Target, the Enterobacteriaceae efflux (PET) family inner membrane protein YccS, or possibly one domain of it: MFARRDAYNRDAELASVVSNLSTEPRADGAQRETAFRLLCLNHTFTSYISALGAHREKLSTPDILALLDDAVCYVDDALHHTPADEHRVQKSLTSLQSRIQHLEPRADSKEPLVLQQIGLLLALLPEICRLQQRVHAQTE

Starting nanobody, numbered sequentially along its chain: QVQLQESGGGLVQAGGSLRLSCAVSGISSSDTTNYWYRQAPGKQRELVAIIGLFGNTHYADSAKGRFTISRDNTKNTVYLQMDNLKPEDTAVYYCNALDVDGEYWGQGTQVTVSS

The two are predicted to dock like this:
Amino acid sequence: MFARRDAYNRDAELASVVSNLSTEPRADGAQRETAFRLLCLNHTFTSYISALGAHREKLSTPDILALLDDAVCYVDDALHHTPADEHRVQKSLTSLQSRIQHLEPRADSKEPLVLQQIGLLLALLPEICRLQQRVHAQTE
Amino acid sequence: QVQLQESGGGLVQAGGSLRLSCAVSGISSSDTTNYWYRQAPGKQRELVAIIGLFGNTHYADSAKGRFTISRDNTKNTVYLQMDNLKPEDTAVYYCNALDVDGEYWGQGTQVTVSS
């Protein structure tokens, strides 16, 4: 719930940044491209969160539910971390990806889709975080 | 070398309680997802409980309301508190840890619940 709401808030904030850069005559093309790419990735990310929320109520497998809850906690952690936390955040990502690989052979017909969606969501986070840091540095 | 060492199993009367411990060495329990499985004679190994990387817990239906998984990262140890035990809980209980480098299993500890 909180990770989904936070992603929507960031999407609105990013749309405002992109709009301002589009009207700023001195902004260079790299700044506008970075902001636009981040907006597109955040839209994709928010879509994956929404799809996962739609599946959650039908899940009963404890292992998949545990993974989903950890992924939600990880998303919140990754989006709010500082550069000093980068090693911890990367280690957590790798651990969650290993857990997906552990579960894939055991999944039934609906669970492989959920595992794929979690995997795709986790794969987007490093690029989103990197772009967020770049945009932040450009506006400071 | 990573090792998982279970303890706390034994014989108990129906309705009783046991606390299993899983001492983890060679890796930090704060970096792992931890599981308890069990296997009764003639049955497939089944999941009992999970504690995730961020401390979220989940249980198989057979364990809900009676069993509690926990982890103490200062002692590098995972626990399974089992209350209101039933003869159907008789099994070898295994702890399992999953980290970035692999999946690790303990040797198992026998739990026997007499009626």
């Amino acid at each position: 719930m909180f990770a989904r709401r936070d992603a929507y808030n960031r999407d609105a904030e990013l749309a405002s940044v992109v709009s301002n850069l589009s009207t700023e005559p001195r902004a260079d093309g790299a700044q506008r491209e970075t902001a636009f790419r981040l907006l597109c990735l955040n839209h994709t990310f928010t879509s994956y969160i929404s799809a996962l929320g739609a599946h959650r109520e039908k899940l009963s497998t404890p292992d998949i539910l545990a993974l989903l809850d950890d992924a939600v906690c990880y998303v919140d952690d990754a989006l709010h971390h500082t550069p000093a936390d980068e090693h911890r955040v990367q280690k957590s990502l790798t651990s969650l990806q290993s857990r997906i690989q552990h579960l894939e052979p055991r999944a039934d017909s609906k669970e492989p889709l959920v595992l794929q969606q979690i995997g795709l969501l986790l794969a987007l986070l490093p690029e989103i975080c990197r772009l967020q840091q770049r945009v932040h540095a450009q506006t400071e | 070398q990573v090792q998982l060492q279970e303890s706390g199993g034994g014989l108990v009367q129906a309705g009783g309680s046991l606390r299993l411990s899983c001492a983890v060495s060679g890796i930090s329990s704060s970096d792992t997802t931890n599981y308890w499985y069990r296997q009764a004679p003639g049955k497939q190994r089944e999941l009992v409980a999970i504690i995730g990387l961020f401390g979220n817990t989940h249980y198989a239906d057979s364990a809900k309301g009676r069993f509690t998984i926990s982890r103490d990262n200062t002692k590098n140890t995972v626990y399974l508190q089992m209350d209101n035990l039933k003869p159907e809980d008789t099994a070898v209980y295994y702890c399992n840890a999953l980290d970035v480098d692999g999946e690790y299993w303990g040797q198992g500890t026998q739990v026997t619940v007499s009626s």

The site lay on target helices. The nanobody's CDR2 loop covered the largely acidic stretch from target Pro62 to Asp77, while CDR1 and CDR3 met a more basic stretch from Lys91 to His102. All structures and changes in binding were computed, and none was measured in the laboratory. Each round edited the current lead, initially the starting nanobody.

## Round 1: I50T

Scoring placed I50T far below the current lead in predicted binding. Ile50, in CDR2, had packed against target Pro62, Asp63 and Ala66, whereas the smaller, polar threonine only grazed target Asp70. The nanobody shifted, forming some new contacts but losing those of its Asp31 with target Lys91 and its Thr33 packing on target Arg99. The isoleucine probably helped to seat the binder.

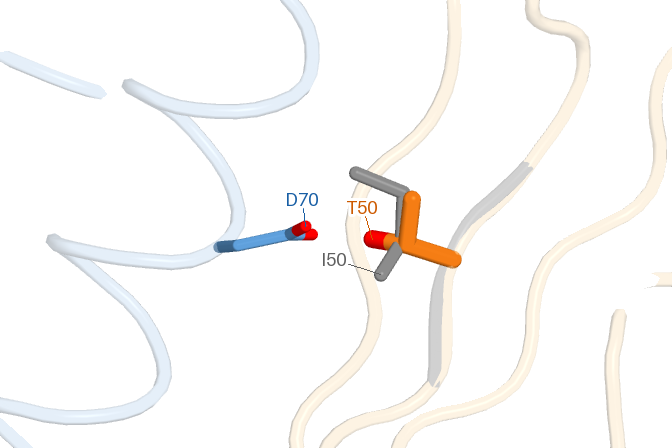
I50T near target Asp70, with the old binder laid onto the new pose; in close-ups the old side chain is gray, the new one orange and the target blue. The close-ups each come from a single predicted structure, whose polar contacts are dashed; a bond that most other predictions lack is treated as absent in the text.

## Round 2: I50M and V100Y

I50M with V100Y made the binder much less sticky in the prediction, and no reliable complex emerged. The flexible methionine replaced the branched Ile50, and a large ring replaced CDR3 Val100, which had rested on target Thr94 and Ser95. Either could have spoiled the fit.

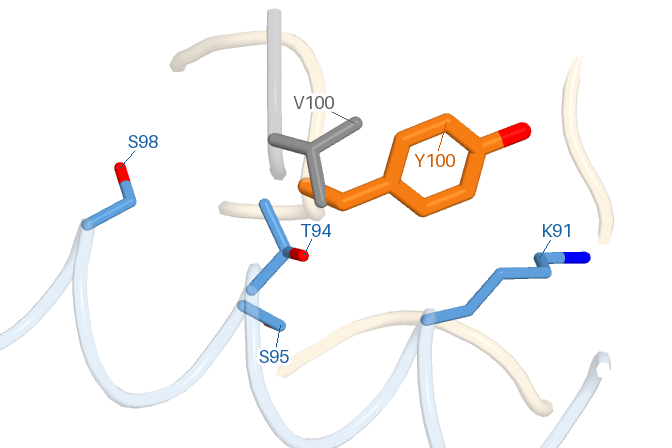
V100Y with target Lys91, Thr94, Ser95 and Ser98.

## Round 3: G52F

The G52F variant was predicted to bind far less tightly than the current lead and could not be docked with confidence. Gly52, in CDR2, had lain just within reach of target Asp70 and Arg99. There was probably no room for a phenyl ring so close to the helices.

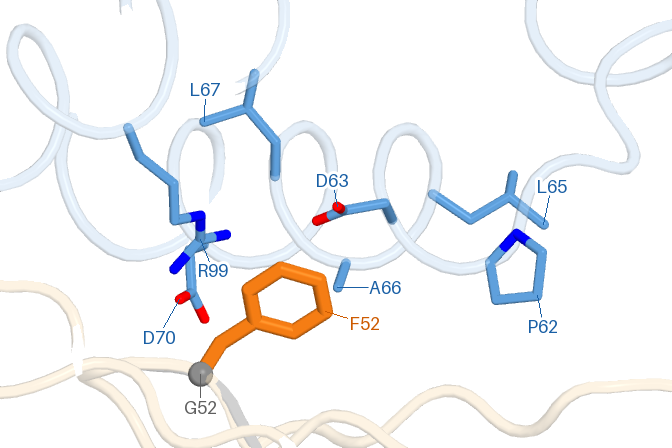
G52F laid onto the earlier pose, with target residues including Ala66, Asp70 and Arg99.

## Round 4: Y35F and I50L

Predicted binding put Y35F with I50L far behind the current lead, without a dependable pose. The first edit removed a CDR1 hydroxyl from a residue near target Asp63 and Arg99. The second moved the branch point of the side chain facing target Pro62 and Ala66. Their effects could not be separated, although all three variants lacking Ile50 had fared badly.

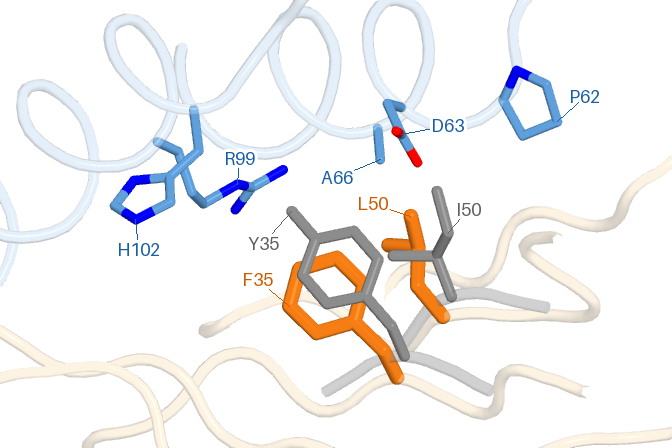
Y35F and I50L with target Pro62, Asp63, Ala66, Arg99 and His102.

## Round 5: D31W

D31W rendered the modelled binder stickier, and the edit was carried forward. Asp31, in CDR1, had packed on target Lys91 and formed a salt bridge with it. Tryptophan gave up the charge pair but spread across target Arg88, Lys91 and Ser92, and binder Asn56 gained a hydrogen bond to the backbone of target Asp69. A broad ring lying on long basic side chains apparently offered more than the salt bridge had.

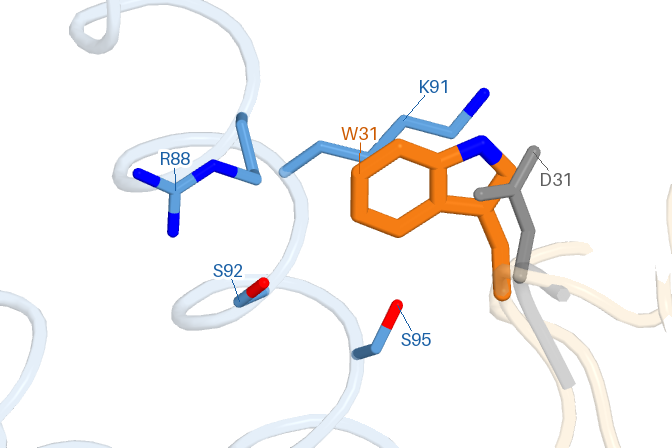
D31W with target Arg88, Lys91, Ser92 and Ser95.

## Round 6: Y59F

The Y59F variant was expected to bind about as tightly as the current lead and was not kept. Both rings at this CDR2 position only brushed target Pro62, so the hydroxyl seemed dispensable. A new hydrogen bond from binder His58 to the backbone of target Leu65 brought no evident benefit.

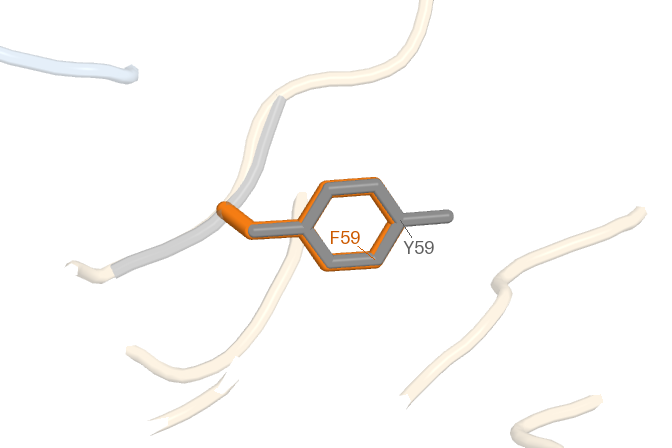
Y59F, with no target residue close enough to be drawn.

## Round 7: F54Y and H58N

Scoring of F54Y with H58N placed the pair above the current lead in predicted binding, and both CDR2 edits were carried forward. Tyr54 preserved the phenylalanine's backbone hydrogen bond to target Asp70 and its packing on Asp70, Cys73, Tyr74 and Asp77. It also reached target Ser92 and hydrogen-bonded to Asp77. Asn58 stayed on target Pro62 and Leu65 but lost the histidine's contact with Ala66 and hydrogen bond to Asp69. The added hydroxyl was a plausible source of the gain, but neither edit was tested alone.

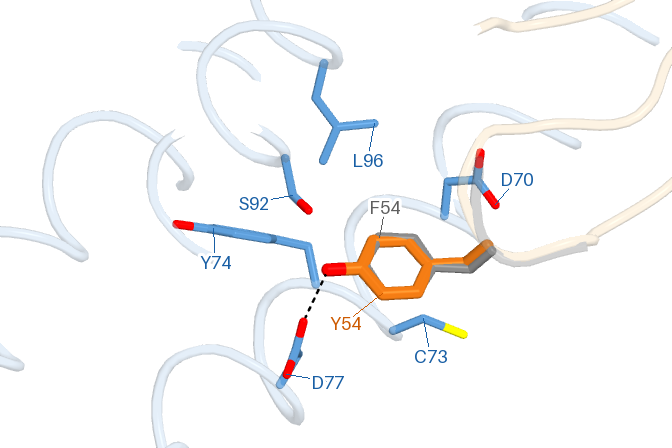
F54Y with target Asp70, Cys73, Tyr74, Asp77, Ser92 and Leu96.

## Round 8: T32S and L98E

T32S with L98E left the binder less sticky in the model. Position 32, in CDR1, made no consistent target contact in either form. Leu98, in CDR3, had packed on target Arg99 and His102; glutamate kept His102 and hydrogen-bonded to it, but lost Arg99 despite their opposite charges. Binder Tyr35 also lost target Asp63, and binder Trp31 lost target Ser92. Reduced nonpolar packing at position 98 was a likely cause, though T32S could have contributed.

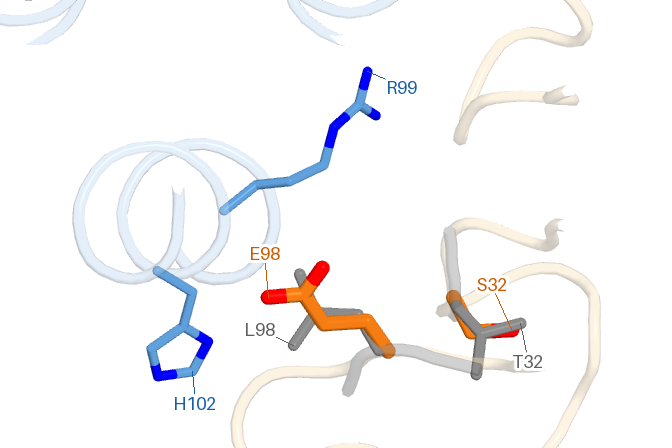
T32S and L98E with target Arg99 and His102.

## Round 9: N58D

The N58D variant was predicted to bind much less tightly than the current lead. Asn58 had packed on target Pro62 and Leu65, but aspartate held no stable contact and the nanobody moved. Because the two side chains are almost the same size, repulsion from the acidic helix bearing target Asp63 and Asp69 was the likeliest explanation.

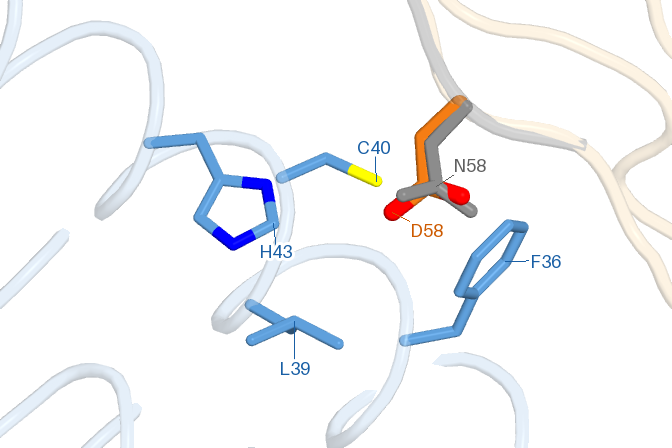
N58D, with the old binder laid onto the new pose and target Phe36, Leu39, Cys40 and His43 drawn.

## Round 10: V100A

Computed binding placed V100A level with the current lead, which was retained. Val100 had covered target Thr94, Ser95 and Ser98, while alanine packed only on Thr94, and binder Trp31 lost target Ser92. The backbones of binder Ala100 and Asp99, however, gained hydrogen bonds to target Ser98, which may have offset the lost packing.

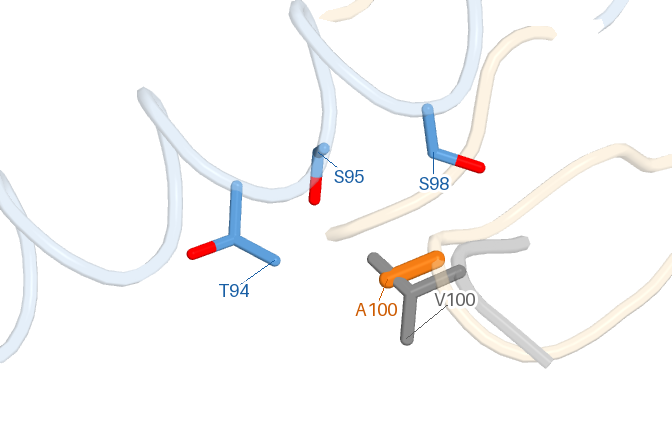
V100A with target Thr94, Ser95 and Ser98.

## Round 11: S29V and V100A

S29V with V100A made the binder no more or less sticky in the prediction, and neither edit was kept. CDR1 position 29 had no lasting target contact as serine or valine. Ala100 again packed only on target Thr94, and binder Asp99 again bonded to target Ser98, so S29V appeared to add nothing.

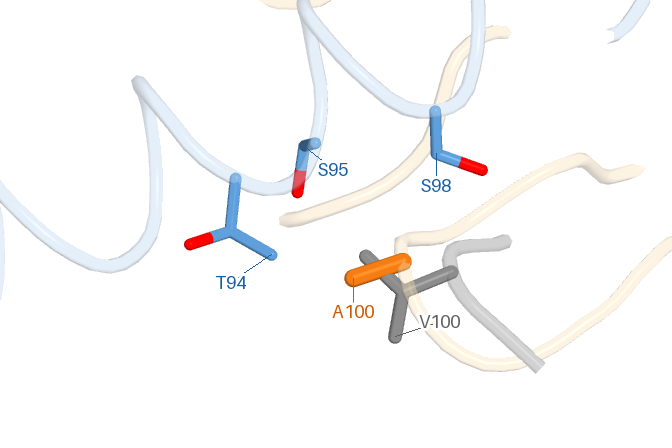
V100A, from the variant also carrying S29V, with target Thr94, Ser95 and Ser98.

## Round 12: L53W

The L53W variant had far weaker predicted binding than the current lead. Leu53, in CDR2, had packed on target Ser92 and Leu96. Tryptophan retained Leu96 and the backbone hydrogen bond to target Asp70, but traded Ser92 for packing on Asp70 and Tyr74. Binder Thr33 gained a bond to target Asp70, while binder Tyr54 lost its backbone bond there and binder Tyr35 lost target Asp63. The bulky ring probably displaced its neighbors.

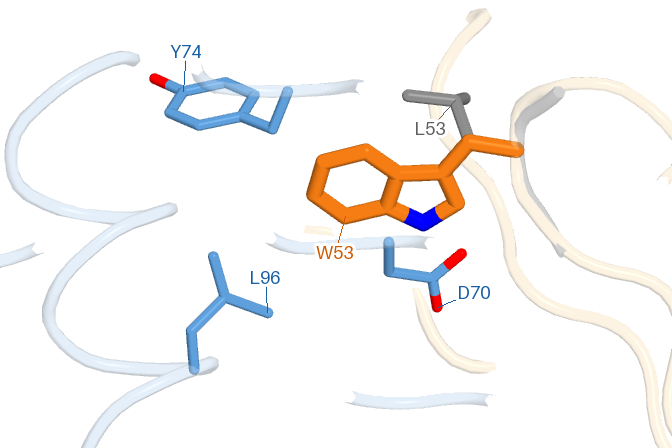
L53W, with the old binder laid onto the new pose, beside target Asp70, Tyr74 and Leu96.

## Round 13: T33V and L98E

Scoring put T33V with L98E far below the current lead in predicted binding, with no trustworthy pose. Thr33, in CDR1, had packed on target Arg99 and hydrogen-bonded to it, and valine has a similar shape but no hydroxyl. L98E had accompanied a milder decline in round 8, which suggested, without proving, that weakening both contacts with target Arg99 compounded the damage.

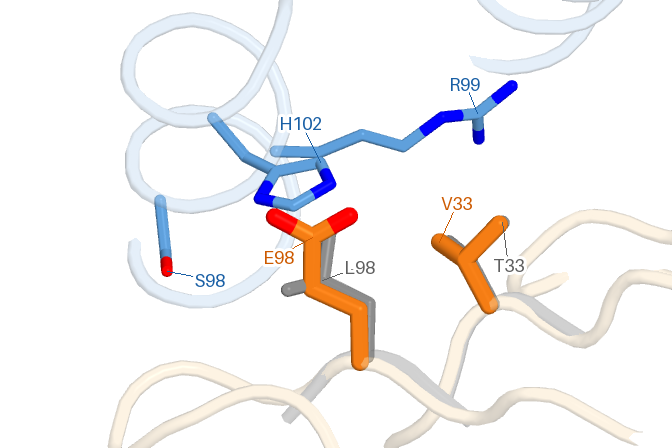
T33V and L98E laid onto the earlier pose, with target Ser98, Arg99 and His102.

## Round 14: E103D

E103D left the modelled binder about as sticky as before and was not adopted. Glu103, in CDR3, had hydrogen-bonded to target His102 in the starting design but made no steady contact in the current lead. The shorter aspartate only skimmed His102, consistent with a peripheral position.

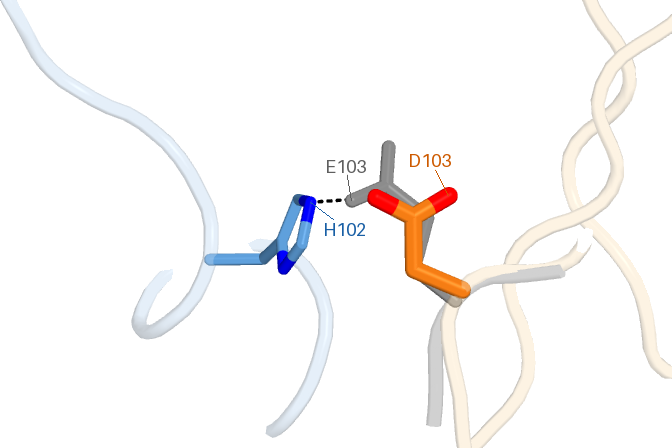
E103D with target His102.

## Round 15: G52E and N58G

The variant with G52E and N58G was expected to bind far less tightly than the current lead, and its placement was uncertain. Glutamate added bulk and negative charge near target Asp70, while glycine removed the side chain that had packed on target Pro62 and Leu65. Crowding at position 52 would agree with round 3, but either edit could have been responsible.

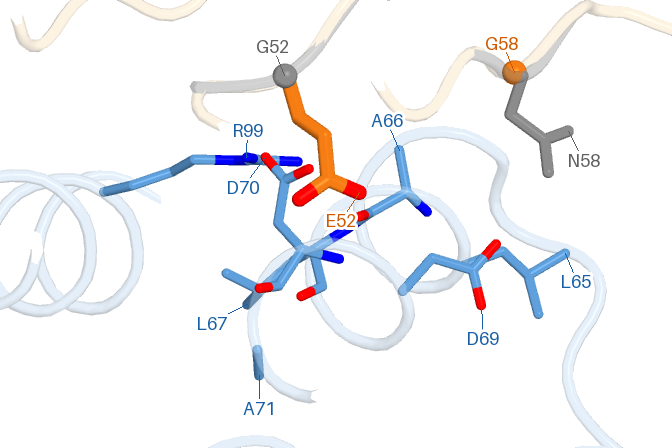
G52E and N58G laid onto the earlier pose, with target residues including Leu65, Asp69, Asp70 and Arg99.

## Round 16: N56G and V100A

Predicted binding placed N56G with V100A below the current lead. Asn56, in CDR2, had packed on target Asp69 and hydrogen-bonded to its backbone and to Asp70; glycine scarcely reached Asp70. Ala100 once more packed only on target Thr94. Since V100A alone had been neutral, the decline most likely reflected the missing asparagine amide.

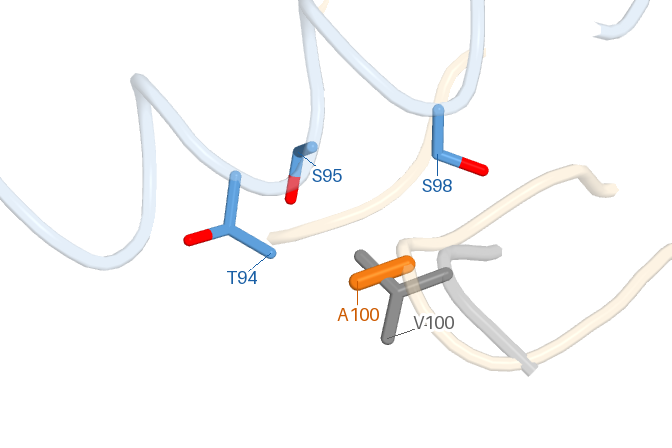
V100A, from the variant also carrying N56G, with target Thr94, Ser95 and Ser98.

## Round 17: W31Y and L53N

W31Y with L53N left predicted stickiness essentially unchanged, and the current lead stood. Tyr31 kept the packing on target Arg88 and Lys91, lost Ser92 and gained a backbone hydrogen bond to Ser95. Asn53 kept its backbone bond to target Asp70 and exchanged packing on Ser92 and Leu96 for a hydrogen bond to Arg99. New polar contacts may have balanced the lost packing, although opposing effects of the two edits could not be excluded.

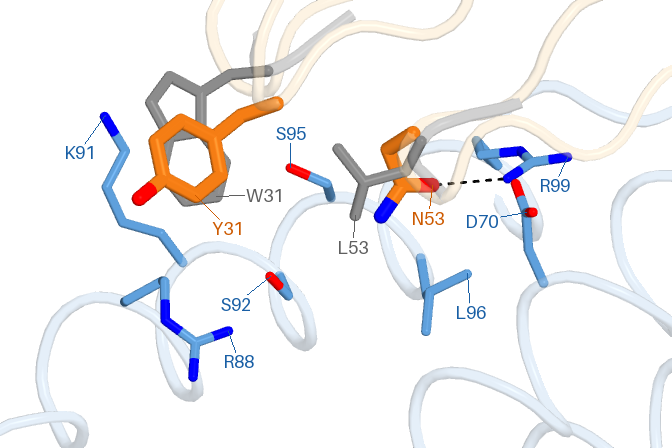
W31Y and L53N with target residues including Asp70, Arg88, Lys91, Ser95 and Arg99.

## Round 18: G55R

The G55R variant was predicted to bind about as tightly as the current lead and was not kept. Glycine and arginine at this CDR2 position both made only marginal contact with target Asp70. No salt bridge formed, so a positive charge merely near the acidic helix appeared to be of little use.

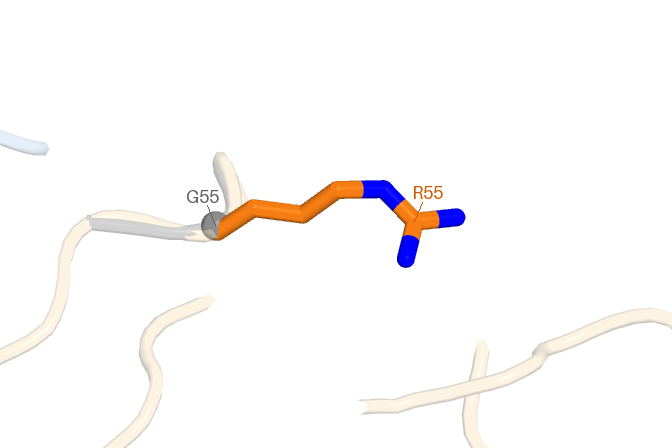
G55R, with no target residue close enough to be drawn.

## The final design

The best design overall came from round 7 and carried D31W, F54Y and H58N. Its predicted binding was far better than that of the starting nanobody, and its interface was modelled with confidence.

Final sequence: QVQLQESGGGLVQAGGSLRLSCAVSGISSSWTTNYWYRQAPGKQRELVAIIGLYGNTNYADSAKGRFTISRDNTKNTVYLQMDNLKPEDTAVYYCNALDVDGEYWGQGTQVTVSS

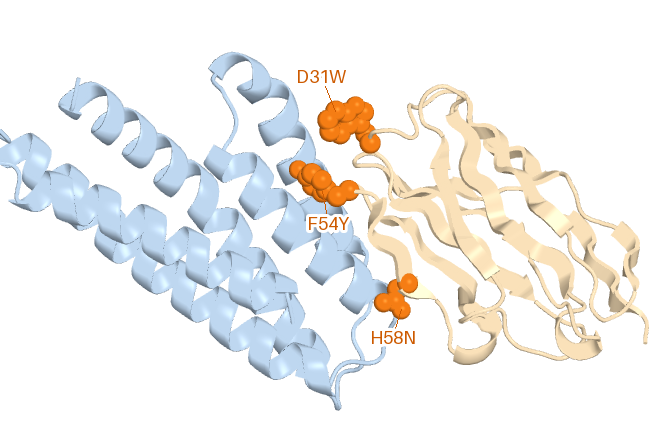
The final complex, with the target pale blue, the binder pale orange and the side chains that differ from the start as orange spheres.

On the acidic helix, the predictions favored a nonpolar binder Ile50 against target Pro62 and Ala66, and neutral hydrogen-bonding side chains beside the carboxylates: binder Asn56 at target Asp69 and Asp70, and binder Tyr54 at target Asp77. Binder Tyr35, bonded to target Asp63, and an uncharged residue at position 58 completed this side. On the basic stretch, they favored an aromatic ring at binder position 31 over target Arg88 and Lys91. Less certainly, they favored the hydroxyl of binder Thr33 and the nonpolar Leu98 around target Arg99.

The predictions argued against a large side chain at binder position 52, tryptophan at 53, negative charge at 58, and replacing Ile50 or Asn56. Positions 29, 55, 59 and 103 tolerated the edits tried, as did position 100 when reduced to alanine, but none of these offered a predicted gain.